# Editing an antibody against a bacterial DUF4286 protein

The surface this antibody Fv covers is mostly helical. An acidic stretch runs into a patch of leucine, proline and histidine, with a tryptophan and several arginines nearby. It belongs to a bacterial protein of the DUF4286 family.

Target sequence: MTEARGLLLVMIDIEPEHEEEFNRWYDEEHLPERLHCAGFLNARRFVAVEGSPKYLAIYELESAAVLEDEAYKRIEPPSTWTTRISRHFVSSLRNVYVEITPPPAPEPPVAQRP

Starting antibody: VH: EVQLQESGPSLVKPSQTLSLTCSVTGDDITYFSWSWIRKFPGNKLEYMGYIDYRGDTYYHPSLKSRISITRDTSKNQYYLQLNSVTTEDTATYYCASGLPYVWGAGTTVTVSS VL: DIVLTQSPATLSVTPGDSVSLSCRASQSVGSSLHWYQQKSHESPRLLIKYADSLGSGIPSRFSGSGSGTDFTLSINSVETEDFGMYFCQQGRNQRTTFGGGTKLEIK

Here is the predicted structure of the unmutated complex.
């Protein structure tokens, strides 16, 4: 049985004088740390050309339940760097979603292999 | 701006321990993961291991019996020890932070009698 | 380990040519593929992060594309300062790996 795909969405506005450090923190520590957890399928970051918050991160998850796994719980407590940089967030939003459009039929043979 | 600088001997005899220091400026080493990578003659890069912001280490299995990575947070430095070196350990050694890496300047170590 | 295969091993070009360098992963790395340049006697320099995002201070003649297993670094109108080694690296796993490199040299 395949659970629905999950999505972790994070949006952040950062104080401008801390923006360079914020982008370094995301690219060098925060995003790879999440990607190394089992069930994190992909991660992408975006900068707004219109609207706010200015920064968006999207993580594709095998399912929303991934966030309850021990791998994620081990890295969920903030690092020293996360603690420092998060003091400079002007606003933030963190939402977890489940996919409601049907996924494409599985091609690979794991569960359905003849 | 984070800057990394390797230091240590340029020549080490076989069977000895290679010891290198990475001096970090521009940020506190408790904020990143800190890696050692080496480049062999012939331009092959090999990831060796890292120490993370908690002080936990991860080593490439091929080196696990010989490698040690440690840090001194009061000096803002981290260290590589590679035991029982042979001429095959001749390489340029880099410290690096984060992922994707920000690289140090590199230091060339020759293992020779 | 995820094996990264770079091709060609050597690419000989005249300044002004446009070129593409290939990196192929043995299994999907999503977008976690980075490109570095290393000139003689220098440390590696980040060119492209996360498949297609230009590194800080990198000229716009460099670009990256791809996802999953097939990745390309493109250099539009090669300049003489661009000659050197190019490496790809996957960051999908803690046990990161590098490609064997492509040497870009003057024809």
């Amino acid at each position: 049985m395949t659970e629905a795909r999950g999505l972790l969405l994070v949006m952040i506005d950062i104080e401008p004088e801390h923006e360079e450090e914020f982008n370094r923190w995301y690219d060098e520590e925060h995003l790879p740390e999440r990607l190394h957890c089992a069930g994190f399928l992909n991660a992408r970051r975006f900068v707004a050309v219109e609207g706010s918050p200015k920064y968006l991160a999207i993580y594709e998850l095998e399912s929303a339940a991934v966030l309850e796994d021990e791998a994620y719980k081990r890295i969920e407590p903030p690092s020293t760097w996360t603690t420092r940089i998060s003091r400079h967030f002007v606003s933030s939003l963190r939402n977890v979603y489940v996919e409601i459009t049907p996924p494409p039929a599985p091609e690979p043979p794991v569960a359905q292999r003849p | 701006e984070v800057q990394l600088q390797e230091s240590g001997p340029s020549l080490v005899k076989p069977s000895q321990t290679l010891s290198l220091t990475c001096s970090v400026t521009g940020d506190d080493i408790t904020y990143f993961s800190w890696s050692w990578i080496r480049k062999f003659p012939g331009n092959k890069l090999e990831y060796m291991g890292y120490i993370d912001y908690r002080g936990d280490t991860y080593y490439h299995p091929s080196l696990k019996s010989r490698i040690s990575i440690t840090r001194d947070t009061s000096k803002n430095q981290y260290y590589l020890q590679l035991n029982s070196v042979t001429t095959e350990d001749t390489a340029t050694y880099y410290c690096a932070s984060g992922l994707p890496y920000v690289w140090g300047a590199g230091t060339t170590v020759t293992v020779s009698s | 380990d995820i094996v990264l295969t770079q091709s060609p091993a050597t690419l000989s070009v005249t300044p002004g040519d446009s070129v593409s360098l290939s990196c192929r992963a043995s299994q999907s790395v999503g977008s976690s593929l980075h490109w570095y340049q290393q000139k003689s006697h220098e440390s590696p320099r980040l060119l492209i992060k996360y498949a297609d995002s230009l590194g800080s201070g990198i000229p716009s003649r460099f670009s990256g594309s791809g996802s999953g297993t097939d990745f390309t670094l493109s250099i539009n109108s090669v300049e003489t300062e661009d000659f050197g080694m190019y490496f790809c690296q996957q960051g999908r796993n803690q046990r990161t790996t590098f490609g064997g490199g492509t040497k870009l040299e003057i024809k």

Residues are numbered sequentially along each chain, without an antibody numbering scheme. All structures and binding changes here are computed, and none is measured. Each round edits the parent, meaning the best design so far.

## Round 1: heavy-chain Y53K

The Y53K variant, modelled with the target, seems a weaker binder. In CDR-H2, Tyr53 rests against the target's Glu29 and Ser79 and hydrogen-bonds to Glu33. Lysine might look suited to those acids, but the variant cannot be placed reliably, suggesting that the ring matters more than added charge.

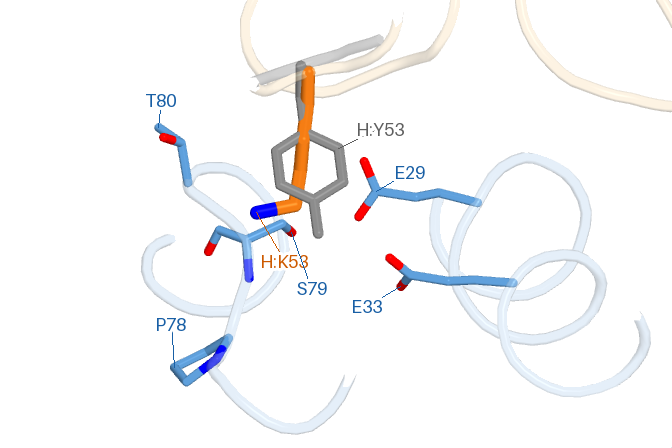
Heavy-chain Y53K overlaid on the parent's pose near target Glu29, Glu33 and Ser79, with the old side chain gray, the new one orange and target residues blue. Here and below, any dashes link polar atoms that lie close in one sampled model; only those that persist from model to model count as bonds in the text.

## Round 2: light-chain S32T

Against the parent, S32T is predicted to make a poorer binder. Ser32 in CDR-L1 only grazes the target's Leu35. There may be no room for threonine's extra methyl, but the variant's binding geometry is too uncertain to tell.

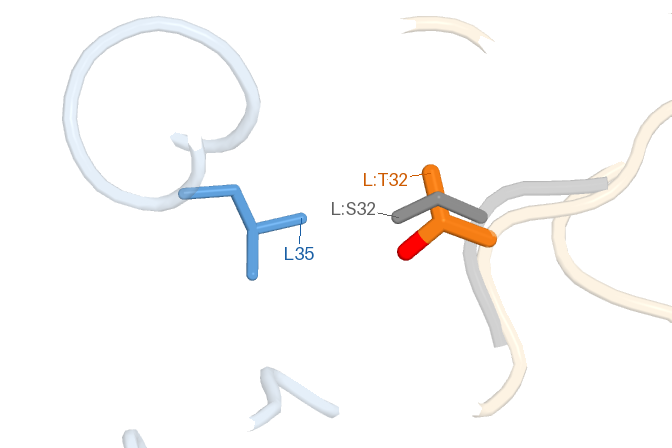
Light-chain S32T overlaid on the parent's pose beside target Leu35.

## Round 3: heavy-chain Y31N

The bottom line on Y31N is poorer predicted binding. Tyr31 in CDR-H1 lies against the target's Thr80, Trp81 and Arg84, and hydrogen-bonds to that arginine. The asparagine variant has no dependable pose, plausibly because a small amide cannot cover the same surface.

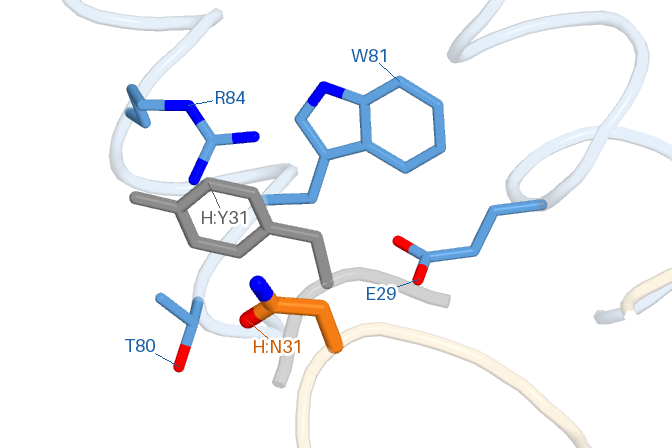
Heavy-chain Y31N with target Thr80, Trp81 and Arg84.

## Round 4: light-chain Y50M

On this prediction, Y50M would make binding weaker. Tyr50 in CDR-L2 contacts the target's Asp27 and Leu31 and hydrogen-bonds to the Asp27 backbone. Methionine offers neither a flat ring nor a hydroxyl, which may explain why no clear binding mode emerges.

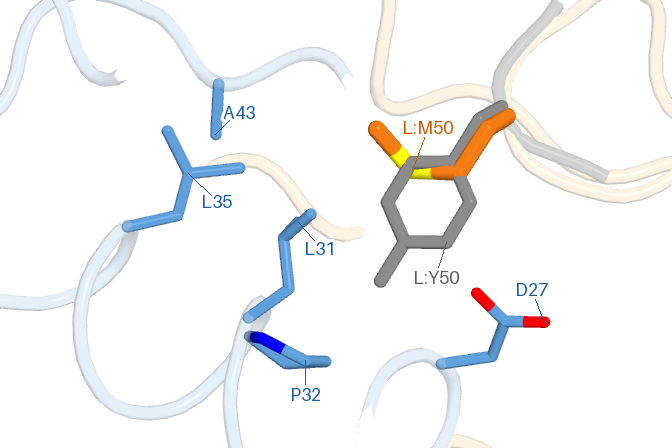
Light-chain Y50M near target Asp27 and Leu31.

## Round 5: light-chain G91I

The expectation is that G91I greatly strengthens binding. Both glycine and isoleucine at this CDR-L3 position make a backbone hydrogen bond to the target's His36. Elsewhere, heavy-chain Tyr101 gains contact with target Glu28. Three polar links disappear: heavy-chain Tyr31 to target Arg84, light-chain Ser31 to target Asn42, and light-chain Asp52 to target Arg44.

These contacts do not explain the gain, though replacing a flexible glycine may steady the loop. G91I is carried forward.

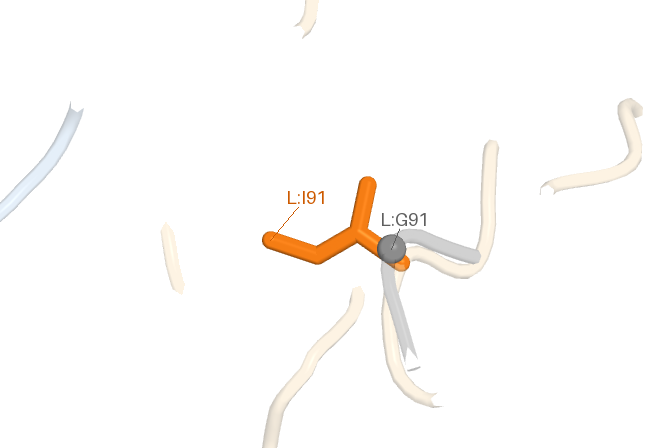
Light-chain G91I, with no target residue near enough to draw.

## Round 6: heavy-chain G98Y

The computed binding call for G98Y is a gain. Gly98 in CDR-H3 has no lasting target contact, whereas tyrosine reaches the target's His36 with a hydrogen bond. Heavy-chain Tyr101 also settles against target Asp27, as light-chain Lys49 stops packing there, and heavy-chain Arg54 loses its salt bridge to target Glu33. The ring probably fills unused space, and G98Y joins the parent.

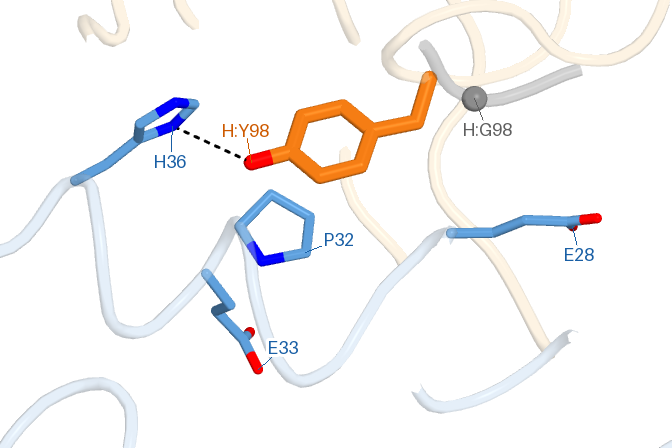
Heavy-chain G98Y among target Glu28, Pro32, Glu33 and His36.

## Round 7: light-chain N93G

In the modelled complex, N93G appears to bind more weakly. Asn93 in CDR-L3 only brushes the target's His36, while glycine makes a backbone hydrogen bond to it. Heavy-chain Arg54 regains target Glu33, but heavy-chain Tyr31 loses contact with target Arg84. The contacts give no clear answer, although glycine may loosen the loop.

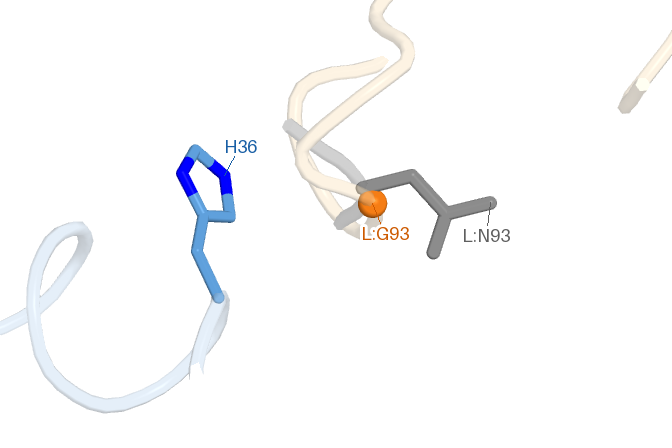
Light-chain N93G beside target His36.

## Round 8: heavy-chain D28S

D28S is predicted to leave binding about where the parent has it. Neither aspartate nor serine at this CDR-H1 position holds a contact with the target, so the lost charge seems to matter little. The parent keeps Asp28.

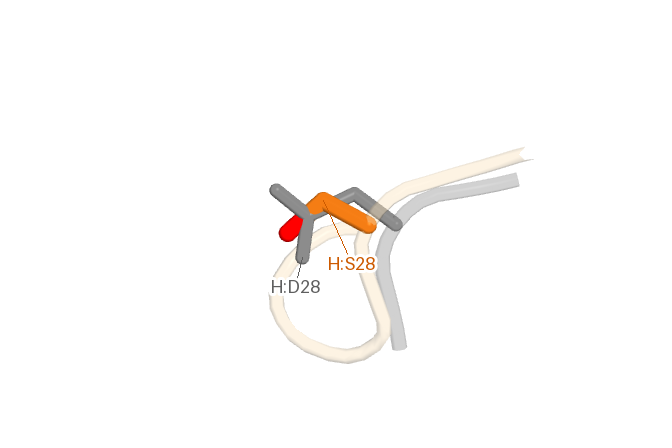
Heavy-chain D28S, with no target residue within drawing range.

## Round 9: heavy-chain R54Y

For R54Y, the modelled verdict is much poorer binding. Arg54 in CDR-H2 now only skims the target's Arg74 and Ile75, and the tyrosine variant finds no trustworthy pose. Such light contact does not account for so large a loss, though a rigid ring may fit badly here.

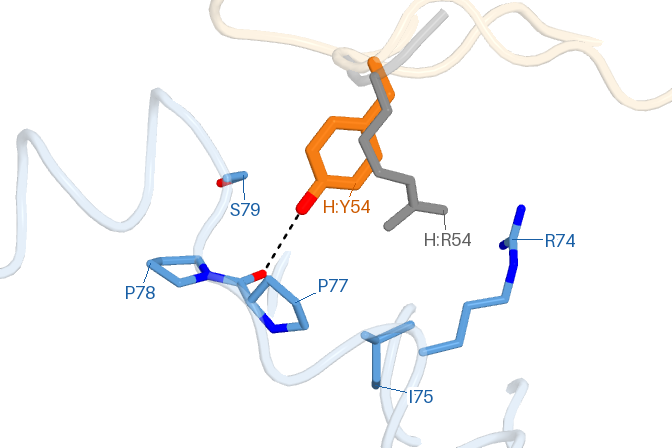
Heavy-chain R54Y near target Arg74 and Ile75.

## Round 10: heavy-chain Y98S

As computed, Y98S would weaken binding. Serine gives up tyrosine's hydrogen bond to the target's His36 and merely grazes Glu28. Light-chain Lys49 packs against target Asp27 again, while light-chain Arg92 stops packing against target Leu35. A hydroxyl evidently needs the ring's reach to be useful here, so Tyr98 stays.

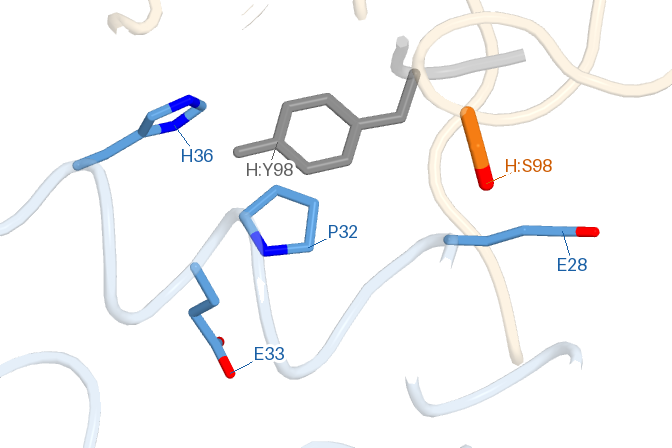
Heavy-chain Y98S with target Glu28 and His36.

## Round 11: heavy-chain F32H

F32H is expected to strengthen binding. Phenylalanine and histidine at this CDR-H1 position both lie against the target's Trp81, so the contacts leave the gain unexplained. A smaller, more polar ring may suit a site bordered by charged residues. F32H is carried forward.

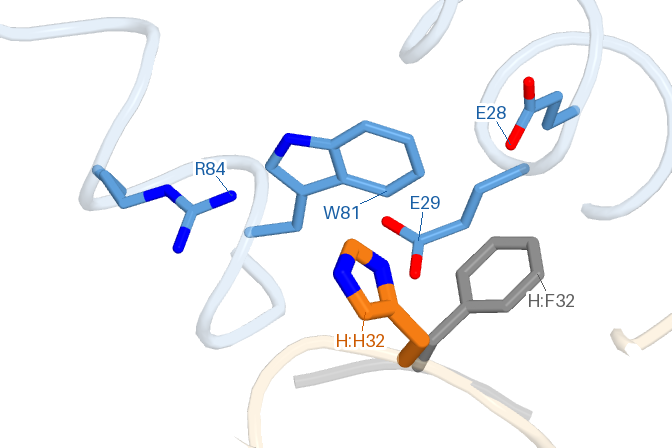
Heavy-chain F32H with target Glu28, Glu29, Trp81 and Arg84.

## Round 12: light-chain I91T

The predicted call for I91T is essentially no change. Threonine keeps the backbone hydrogen bond to the target's His36. Heavy-chain Ser97 and Tyr98 gain hydrogen bonds to target Glu28, and heavy-chain Arg54 pairs with target Glu33, while heavy-chain Leu99 leaves target Pro32. Threonine and isoleucine both branch at the beta carbon, so shape may count for more than hydrophobicity. The parent keeps Ile91.

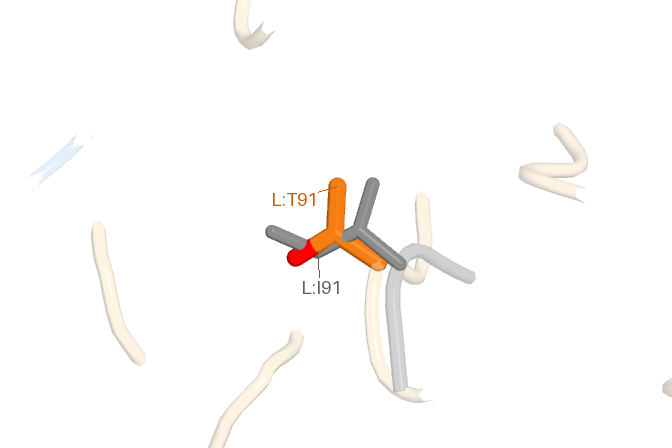
Light-chain I91T, with no target residue close enough to show.

## Round 13: light-chain R92Y

Modelled with the target, R92Y looks a far weaker binder. Arg92 in CDR-L3 lies along the target's Leu35 and hydrogen-bonds to the backbones of Leu35 and Phe40. Tyrosine only brushes target Leu35, His36 and Leu41, and probably cannot replace arginine's multiple hydrogen-bond donors. Heavy-chain Asp27 also loses a salt bridge to target Arg84, and heavy-chain Thr30 a backbone hydrogen bond to target Thr80.

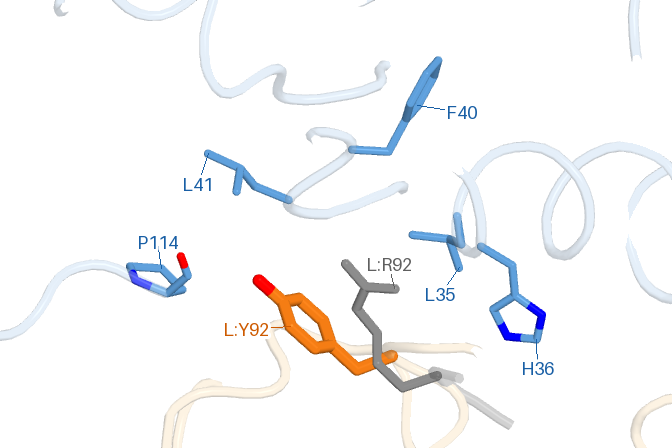
Light-chain R92Y among target Leu35, His36, Phe40 and Leu41.

## Round 14: heavy-chain Y31K

Relative to the parent, Y31K is predicted to give a much poorer binder. Tyrosine covers the target's Thr80 and Arg84. Lysine keeps the Thr80 contact but puts a positive charge beside that arginine, and repulsion likely compounds the loss of the ring. The links from heavy-chain Asp27 and Thr30 vanish here too, and a few new contacts elsewhere do not compensate.

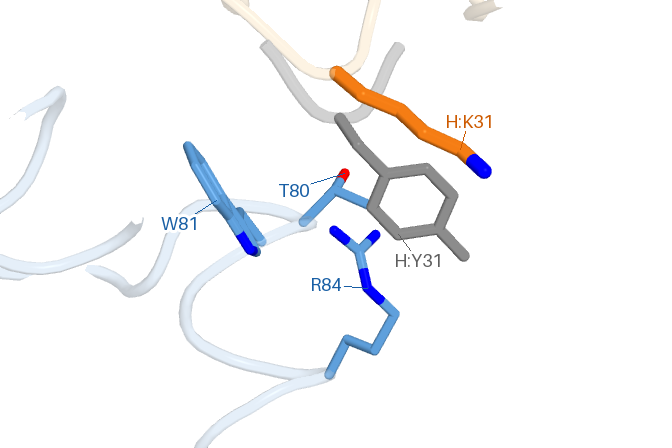
Heavy-chain Y31K beside target Thr80, Trp81 and Arg84.

## Round 15: light-chain I91L

The upshot of I91L is poorer computed binding. The backbone hydrogen bond to the target's His36 persists, so contacts do not separate the two isomers. Leucine branches one carbon further out than isoleucine or threonine, which supports the idea that beta branching helps shape this loop.

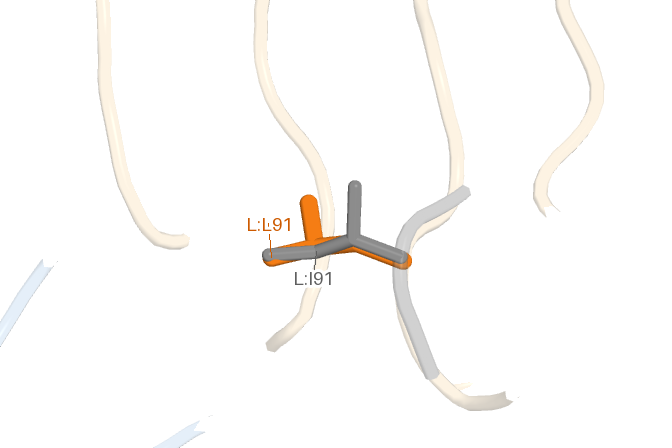
Light-chain I91L, with no target residue near enough to appear.

## Round 16: light-chain R92L

By this prediction, R92L would make binding much weaker. Leucine settles against the target's Leu41 but cannot make arginine's hydrogen bonds to the Leu35 and Phe40 backbones. Heavy-chain Asp27 and Thr30 again lose their links, although heavy-chain Arg54 and Tyr98 gain contacts. As with tyrosine, nonpolar contact seems a poor substitute for those bonds.

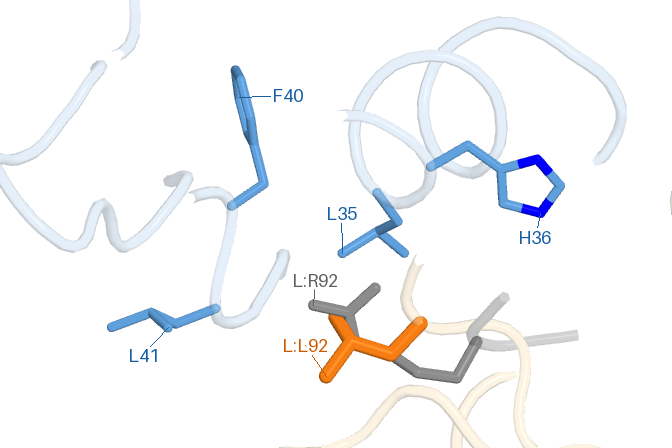
Light-chain R92L with target Leu35, Phe40 and Leu41.

## Round 17: heavy-chain R54D

The expected effect of R54D is weaker binding. Arg54 sits near the like-charged Arg74 of the target, so reversing its charge looks attractive, yet aspartate makes no stable contact. Arginine reaches the target's Glu33 in several models, and losing that option may hurt both aspartate and tyrosine.

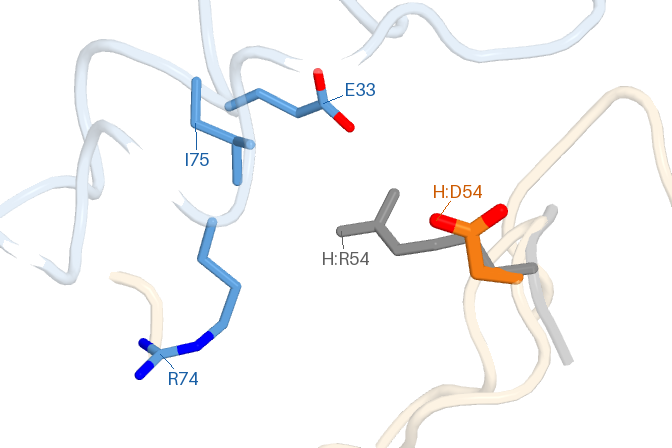
Heavy-chain R54D near target Glu33, Arg74 and Ile75.

## The final design

The best design carries light-chain G91I with heavy-chain G98Y and F32H. It is predicted to bind far better than the start, with a confidently modelled interface.

Final antibody: VH: EVQLQESGPSLVKPSQTLSLTCSVTGDDITYHSWSWIRKFPGNKLEYMGYIDYRGDTYYHPSLKSRISITRDTSKNQYYLQLNSVTTEDTATYYCASYLPYVWGAGTTVTVSS VL: DIVLTQSPATLSVTPGDSVSLSCRASQSVGSSLHWYQQKSHESPRLLIKYADSLGSGIPSRFSGSGSGTDFTLSINSVETEDFGMYFCQQIRNQRTTFGGGTKLEIK

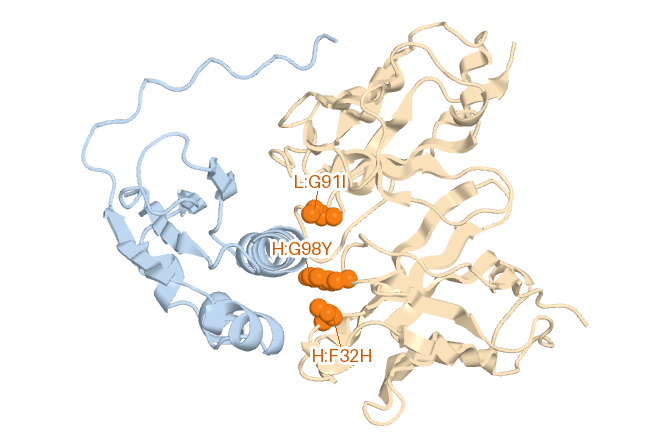
The final complex, with the target pale blue, the antibody pale orange and side chains that differ from the start as orange spheres.

## What this target wants

Around the target's Leu35, His36 and Phe40, the predictions favor arginine at light-chain 92 for its hydrogen bonds to the backbone, flanked by a beta-branched residue at 91 and asparagine at 93. They also favor tyrosine at heavy-chain 98, although its bond to target His36 does not persist in the final model.

Along the acidic helix, they favor tyrosines at light-chain 50 and heavy-chain 53, each combining packing with a hydrogen bond. Around target Thr80, Trp81 and Arg84, they favor tyrosine at heavy-chain 31 and histidine at 32. Untested salt bridges from light-chain Lys49 and heavy-chain Asp27 and Asp56 reach target Asp27, Arg84 and Arg74, respectively.

The predictions argue against giving up the interface tyrosines, placing lysine beside target Arg84, swapping light-chain Ser32 for threonine, or replacing light-chain Arg92 or heavy-chain Arg54. Charge matching alone is a poor guide on this surface, where reach and shape appear to matter as well.